# Shaping a nanobody against bacterial dihydrofolate reductase

The target is bacterial dihydrofolate reductase: MSEEREEVVLVAAAAENGTIGREGGLPWHLPSDLAHFKRLTKGHPMLMGRKTWESIGKRPLPKRPTVVVTRDASYEVPAGVGRAGGVPEAIALARGMGVGPVFVAGGEGIYRAALPLATRVELTRVHAEVEGDARFPLEALAEGWERVSCERHEPDERHAYAYSFERYTPRR

The starting nanobody, numbered sequentially along its chain, is: EVQLVESGGGQVETGGSLRLSCQASGSLSDALLVAWFRQRPGKEREFVATILNDDGRTTYGSSVKGRFTISRDNAKSTVYLQMNSLKPEDTAVYYCYALGPRRQSWGQGTQVTVSS

The two are predicted to dock like this:
Amino acid sequence: MSEEREEVVLVAAAAENGTIGREGGLPWHLPSDLAHFKRLTKGHPMLMGRKTWESIGKRPLPKRPTVVVTRDASYEVPAGVGRAGGVPEAIALARGMGVGPVFVAGGEGIYRAALPLATRVELTRVHAEVEGDARFPLEALAEGWERVSCERHEPDERHAYAYSFERYTPRR
Amino acid sequence: EVQLVESGGGQVETGGSLRLSCQASGSLSDALLVAWFRQRPGKEREFVATILNDDGRTTYGSSVKGRFTISRDNAKSTVYLQMNSLKPEDTAVYYCYALGPRRQSWGQGTQVTVSS
Repeated sequence: MSEEREEVVLVAAAAENGTIGREGGLPWHLPSDLAHFKRLTKGHPMLMGRKTWESIGKRPLPKRPTVVVTRDASYEVPAGVGRAGGVPEAIALARGMGVGPVFVAGGEGIYRAALPLATRVELTRVHAEVEGDARFPLEALAEGWERVSCERHEPDERHAYAYSFERYTPRR
Repeated sequence: EVQLVESGGGQVETGGSLRLSCQASGSLSDALLVAWFRQRPGKEREFVATILNDDGRTTYGSSVKGRFTISRDNAKSTVYLQMNSLKPEDTAVYYCYALGPRRQSWGQGTQVTVSS
């Protein structure tokens, strides 16, 4: 088994203050980030918390087998969708759903639980201060992780904010 | 690095039982969970069972629930899969898997063959 195929990868977009969402969805519109997300995740299993799952309409994203993380053992999911009581079990279930990296798509509690198990973080940093009700654990990222690449993009007619695609690996 | 070695596979008749063992070369005390997967002929690898290190909670795939039992002996650094009421569709290579901080380990697999 290749180590690259065994990755656990957090994928997130966060504002400078850590905001990842606001009641009713994302507080920004970044088509290039959506394309980036699709490039990273398509064809690979994903895990996400119940609220994130509900926010995408309770259906897997195309070509991304999905495990929903919830402590509610009676929570019903569609056929082919996994349910796990915690992030470690979700990773194990996801390993039975596809080869390659397992992607973690949030929200906040899921990112915090997954970070100690992750091998890589793909963070889109939105260069703005944005009010919201959920946060990415930027402090934990700064403490134990090293940024190994950064690709900055300036605002344009389709993007109101500057943003950067950042990649992190655990500090050795 | 923890290395995992499966054993206990073999040929058995429908309705029979086998016990698979997964022995680690080191301690399993820092693994968050240990699991079994299988790959049936011509199929993708699939989840069979998992056991958590912290509270011993287990989870089973729907096709094996009620027939298979995962258990753990930390003193021997070994995880077991007791397989009862075996069916021909249980024929597969069975793999042990351990998940811990910053790493994952797979065994080489052991063949189970269930004959009619």

All structures here are computed, and the binding outcomes are predictions drawn from them, not measurements.

## CDR3 and CDR1 at the target's P88 helix

The first round changes L to V at position 99, where the binder's CDR3 leucine rests against target P88 and I91. Per the model, this probably impairs recognition of the target severely. The variant finds no reliable placement. Valine is shorter and branches closer to the backbone, so it may fit the helix surface poorly.

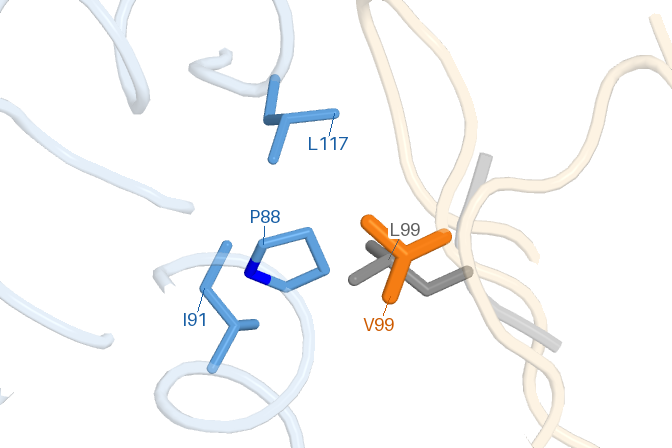
L to V at position 99 near target P88, I91 and L117, with the old side chain gray, the new one orange and target residues blue. Throughout, dashed lines are the polar contacts of just the one model drawn; the text counts only contacts that most of the models share.

Next comes L to R at position 99, replacing the same contact with target P88 and I91. Benchmarked against the parent sequence, still the starting design, this variant ranks far lower for predicted binding. Its position on the target is uncertain, but a long, charged side chain is probably a poor partner for two nonpolar residues.

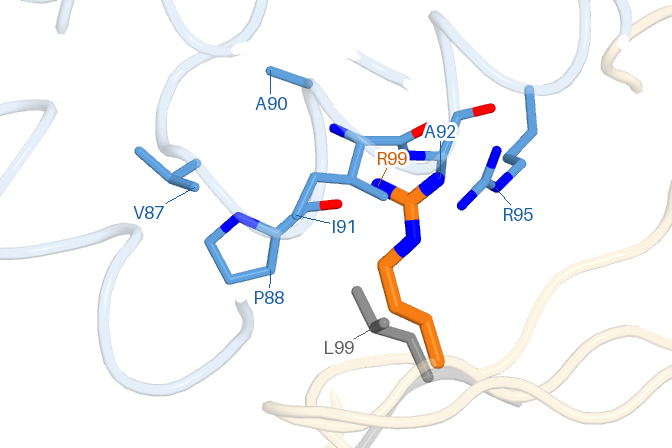
L to R at position 99, overlaid on the parent's pose near target P88, I91, A92 and R95.

Round three offers target P88 and I91 another substitute, L to N at position 99. Judged against the parent sequence, it confers greatly diminished binding in the model. No convincing complex emerges. Asparagine resembles leucine in outline but is polar, which suggests that a similar outline is not enough.

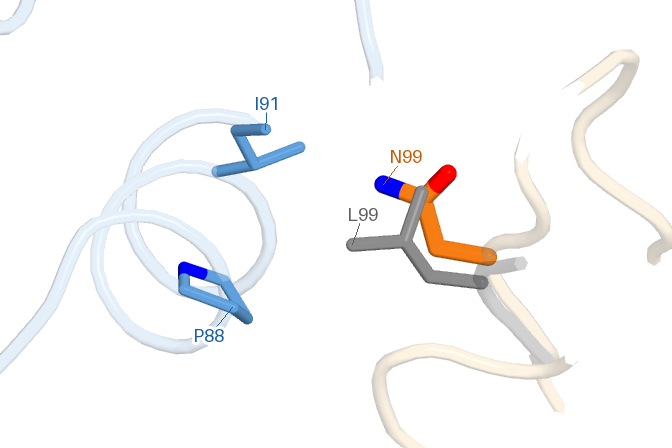
L to N at position 99, overlaid on the parent's pose beside target P88 and I91.

In CDR1, L to F at position 33 replaces a leucine lying against target P88 and A92. Carrying this change, the binder is predicted to be badly impaired relative to the parent sequence. The model cannot place it with confidence, perhaps because a rigid ring needs more room than the helix leaves.

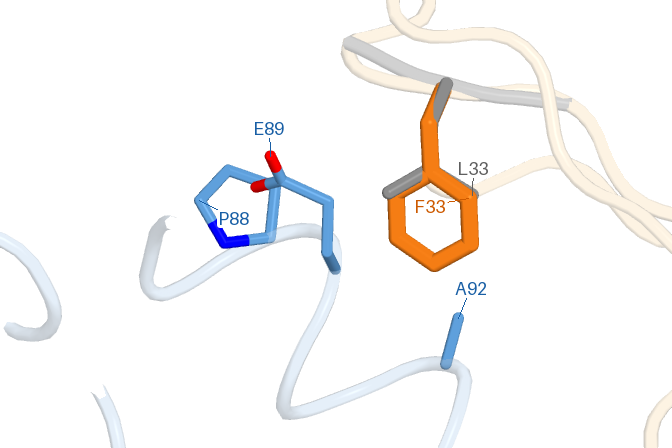
L to F at position 33, overlaid on the parent's pose near target P88, E89 and A92.

Also in CDR1, A to I at position 31 enlarges a residue with no lasting target contact. The modeled complex binds far more tightly than that of the parent sequence, and this variant becomes the new parent.

The isoleucine makes no consistent contact either. Elsewhere, binder R45 gains a salt bridge to target E6, binder R45 and Y95 settle against target M1, and binder W106 loses its packing with target R95. The change may alter how the nanobody sits, though no direct contact explains the gain.

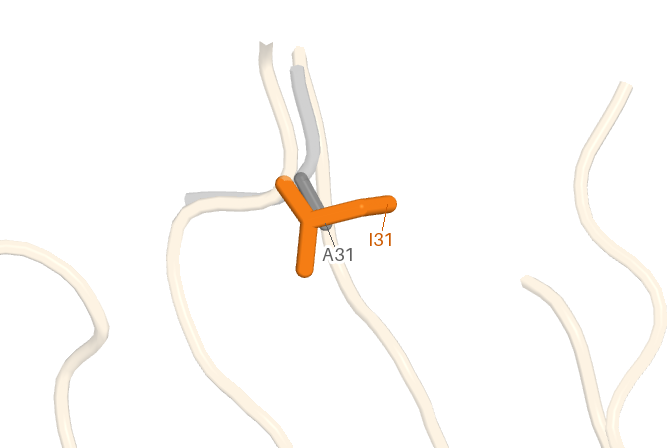
A to I at position 31, with no target residue close enough to draw.

## Around target E6, E89 and L117

Round six changes Q to Y at position 104. This CDR3 glutamine hydrogen-bonds to target R95 and to the backbone of target E6. At a glance, the change seems to hurt predicted binding badly compared with the parent sequence. There is no dependable pose to inspect, but the loop as it stands may struggle to seat a large ring in place of a flexible amide.

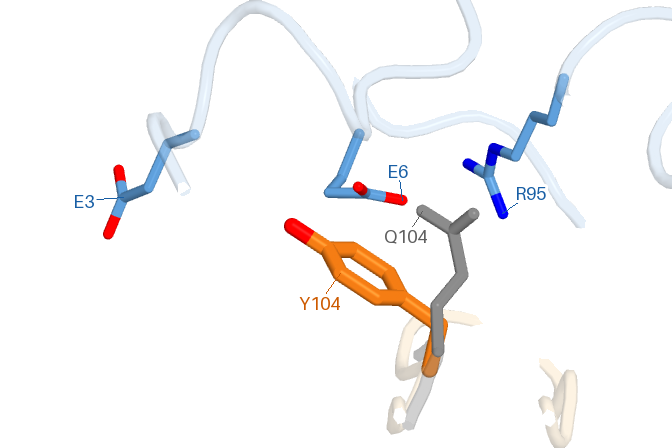
Q to Y at position 104 near target E3, E6 and R95.

In CDR2, R to Q at position 57 replaces an arginine that forms a salt bridge with target E89. According to the model, recognition probably falls far below that of the parent sequence. The glutamine has no stable partner, the contacts of binder R45 and Y95 with target M1 disappear, and binder R102 loses a hydrogen bond to the backbone of target A118. Losing the charge pair plausibly loosens the wider interface.

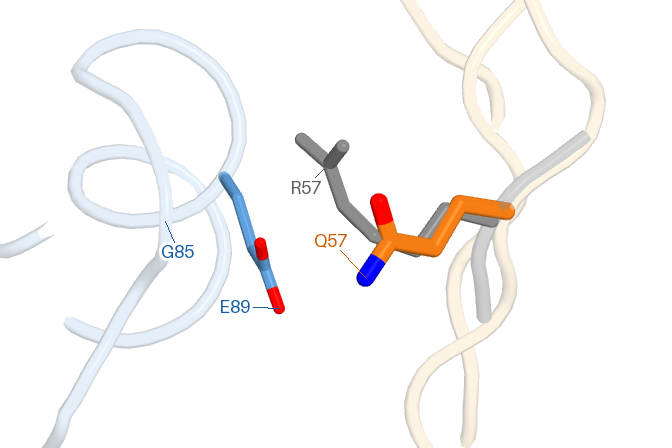
R to Q at position 57 near target G85 and E89.

Back in CDR3, G to L at position 100 replaces a glycine that only grazes target L117. Set against the parent sequence, the variant ranks higher for predicted binding, and the change is carried forward.

The leucine itself has no persistent target contact. However, binder R102 now nestles against target L117 and A118 and makes a backbone-to-backbone hydrogen bond with that leucine. Packing is lost between binder L32 and target P88, and between binder Y97 and target R95. Replacing a flexible glycine may favor a loop shape that presents binder R102 better.

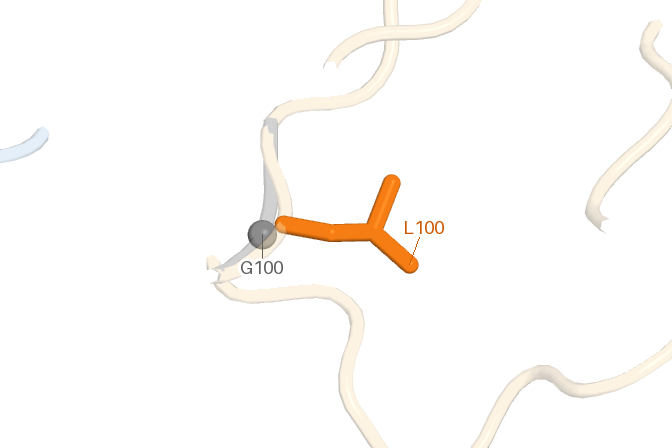
G to L at position 100, with no target residue near enough to show.

Round nine applies Q to Y at position 104 to this updated parent sequence. Here the glutamine lies against target E6 and hydrogen-bonds to its backbone and to target R95. Judged against the parent, the change confers improved predicted binding, and it is kept.

The tyrosine preserves both contacts with target E6 but drops the bond to target R95, which now hydrogen-bonds to binder Y97. Binder R102 also reaches target T119. The parents in rounds six and nine differ only at position 100, so leucine there apparently prepares the loop to accept tyrosine. A rejected change can be worth revisiting once a neighbor has changed.

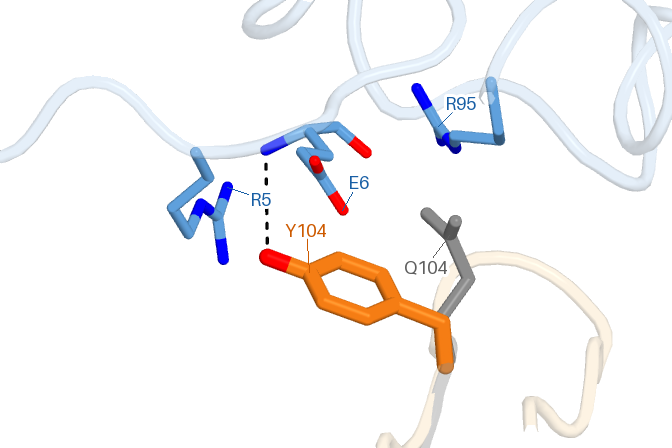
Q to Y at position 104 near target R5, E6 and R95.

## CDR2 and CDR3 along the P88 helix

The next round changes R to W at position 57, the binder's salt bridge partner for target E89. With tryptophan, the binder is expected to be greatly impaired relative to the parent sequence.

The ring only brushes target E89. Binder T59 gains packing and a hydrogen bond with that glutamate, while binder L52 loses touch with it and binder R102 loses its bond to the backbone of target P116. Since glutamine also fares badly here, positive charge is the likely missing ingredient.

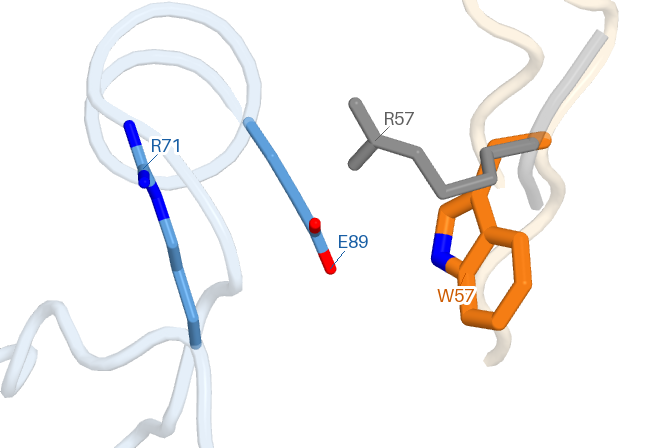
R to W at position 57 near target R71 and E89.

L to I at position 99 swaps the leucine on target P88 and I91 for its isomer. The computed complex binds much less tightly than that of the parent sequence.

Isoleucine keeps both contacts and adds target A92, while binder Y104 picks up target V8 and the backbone of target L117. However, binder R45 loses its salt bridge to target E6 and its bond to the backbone of target R95, and binder R102 lets go of the backbone of target P116. Moving the side chain's branch may shift the binder enough to break these polar links.

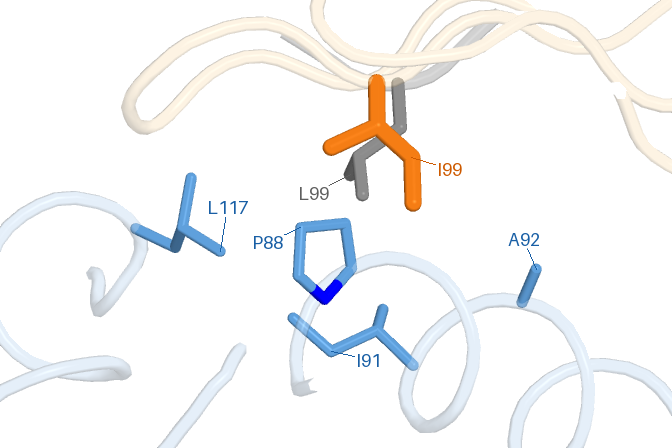
L to I at position 99 among target P88, I91, A92 and L117.

In CDR2, L to M at position 52 replaces a leucine that leans on target E89. The change seems about neutral for predicted binding, so the parent sequence stays. Methionine touches target P88 instead, and binder T59 gains a hydrogen bond to target E89. The gains and the loss may roughly cancel.

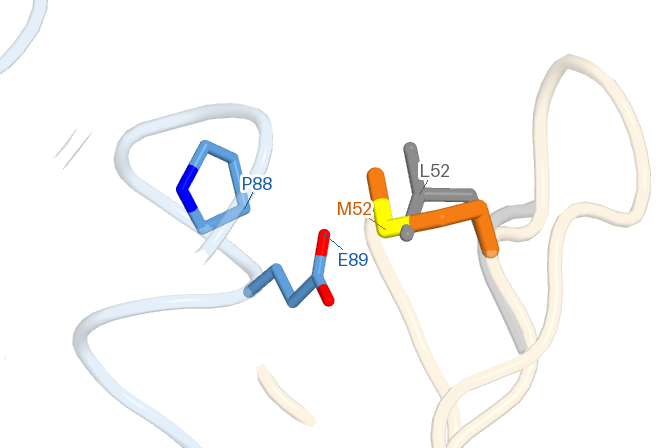
L to M at position 52 beside target P88 and E89.

L to M at position 99 puts an unbranched chain where leucine meets target P88 and I91. Per the model, this probably impairs recognition sharply relative to the parent sequence.

Methionine touches both residues plus target A92, but binder L33 loses its own contact with that alanine. The hydrogen bonds from binder R45 and R102 to the target backbone at R95 and P116 also go. All five replacements at position 99 fare far worse, suggesting that the site needs leucine's particular shape as well as its nonpolar character.

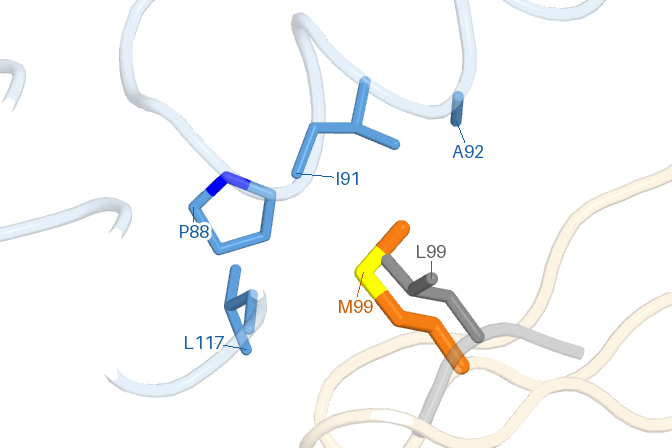
L to M at position 99 among target P88, I91, A92 and L117.

## The CDR3 tip and the base of CDR2

R to G at position 102 removes a side chain from the CDR3 tip. The arginine hydrogen-bonds to the target backbone from L115 through A118 and lies against target P116, L117, A118, T119 and P170. Benchmarked against the parent sequence, the variant ranks far lower for predicted binding. It has no trustworthy pose, probably because glycine supplies neither arginine's packing surface nor its side-chain hydrogen bond donors.

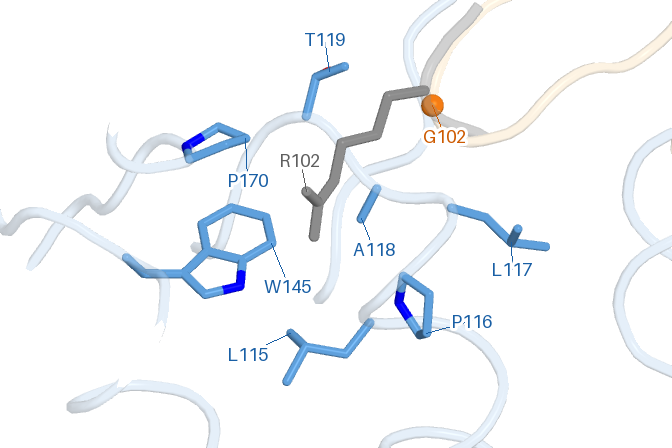
R to G at position 102, overlaid on the parent's pose near target L115 through T119, W145 and P170.

T to D at position 50 adds a negative charge at a CDR2 site with no regular target contact. Compared with the parent sequence, it confers much weaker modeled binding. The variant cannot be placed reliably, and the contacts do not explain why. Repulsion from target E89 or the cost of burying a charge could contribute.

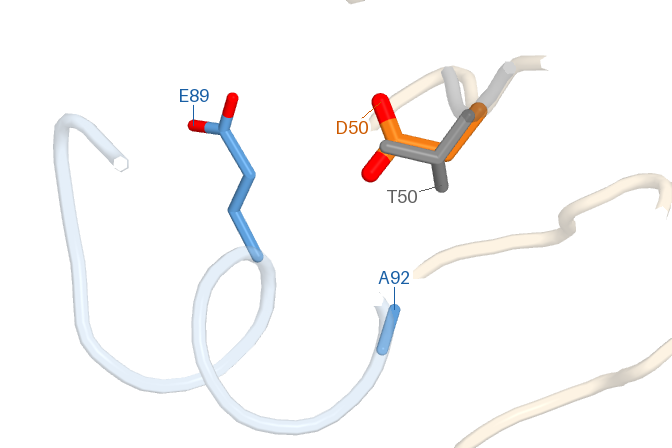
T to D at position 50 near target E89 and A92.

R to W at position 102 substitutes an aromatic ring for the arginine that engages target L115 through T119 and P170. Carrying it, the binder is predicted to be severely impaired relative to the parent sequence. The model settles on no clear arrangement. Together with the glycine result, this suggests that the site depends on arginine's reach and hydrogen bonding, which bulk alone cannot replace.

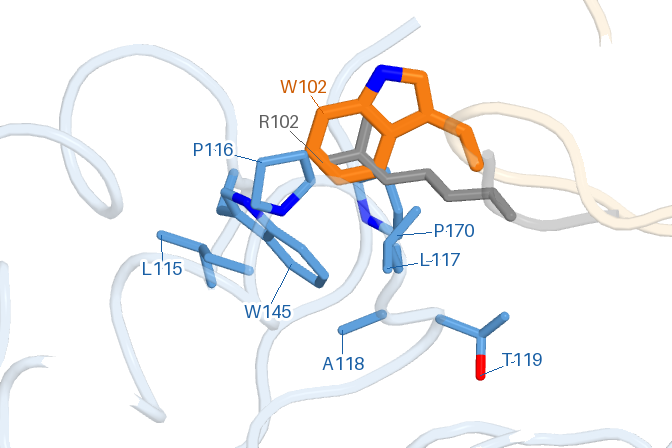
R to W at position 102 near target L115 through T119, W145 and P170.

## The whole interface

The best design comes from round nine and is predicted to bind far better than the start. It combines A to I at position 31, G to L at position 100 and Q to Y at position 104.

Its sequence is: EVQLVESGGGQVETGGSLRLSCQASGSLSDILLVAWFRQRPGKEREFVATILNDDGRTTYGSSVKGRFTISRDNAKSTVYLQMNSLKPEDTAVYYCYALLPRRYSWGQGTQVTVSS

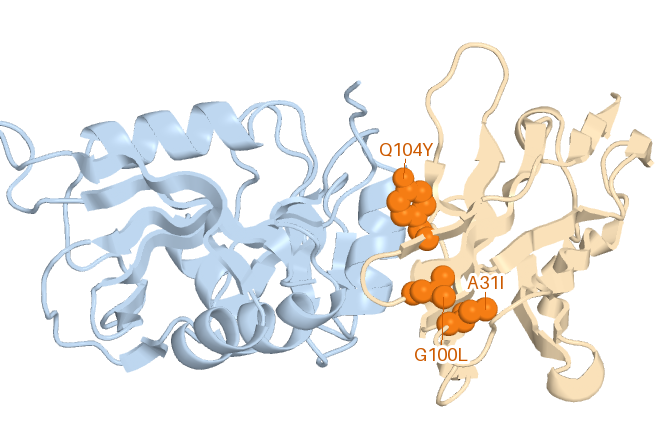
The final complex, with the target pale blue, the binder pale orange and the side chains that differ from the start as orange spheres.

Against this target, the predictions favor a closely fitted nonpolar surface over the helix from P88 to G96, supplied by binder L33, F37, F47 and L99. Leucine is preferred at position 99 over every alternative tried, and at position 33 over phenylalanine. Nearby, position 52 accepts leucine or methionine.

Around that core, they favor arginine at binder position 57 to pair with target E89, and at position 102 to bond with the target backbone from L115 to A118. Binder R45, Y97, Y104 and W106 supply polar contacts to target E6 and R95, though of these only position 104 is varied. Isoleucine at 31 and leucine at 100 appear to help indirectly, and tyrosine at 104 is favored only with that leucine present.

The predictions argue against replacing arginine at 57 or 102, placing aspartate at 50, or reshaping position 99, where extra nonpolar contact comes with lost hydrogen bonds elsewhere.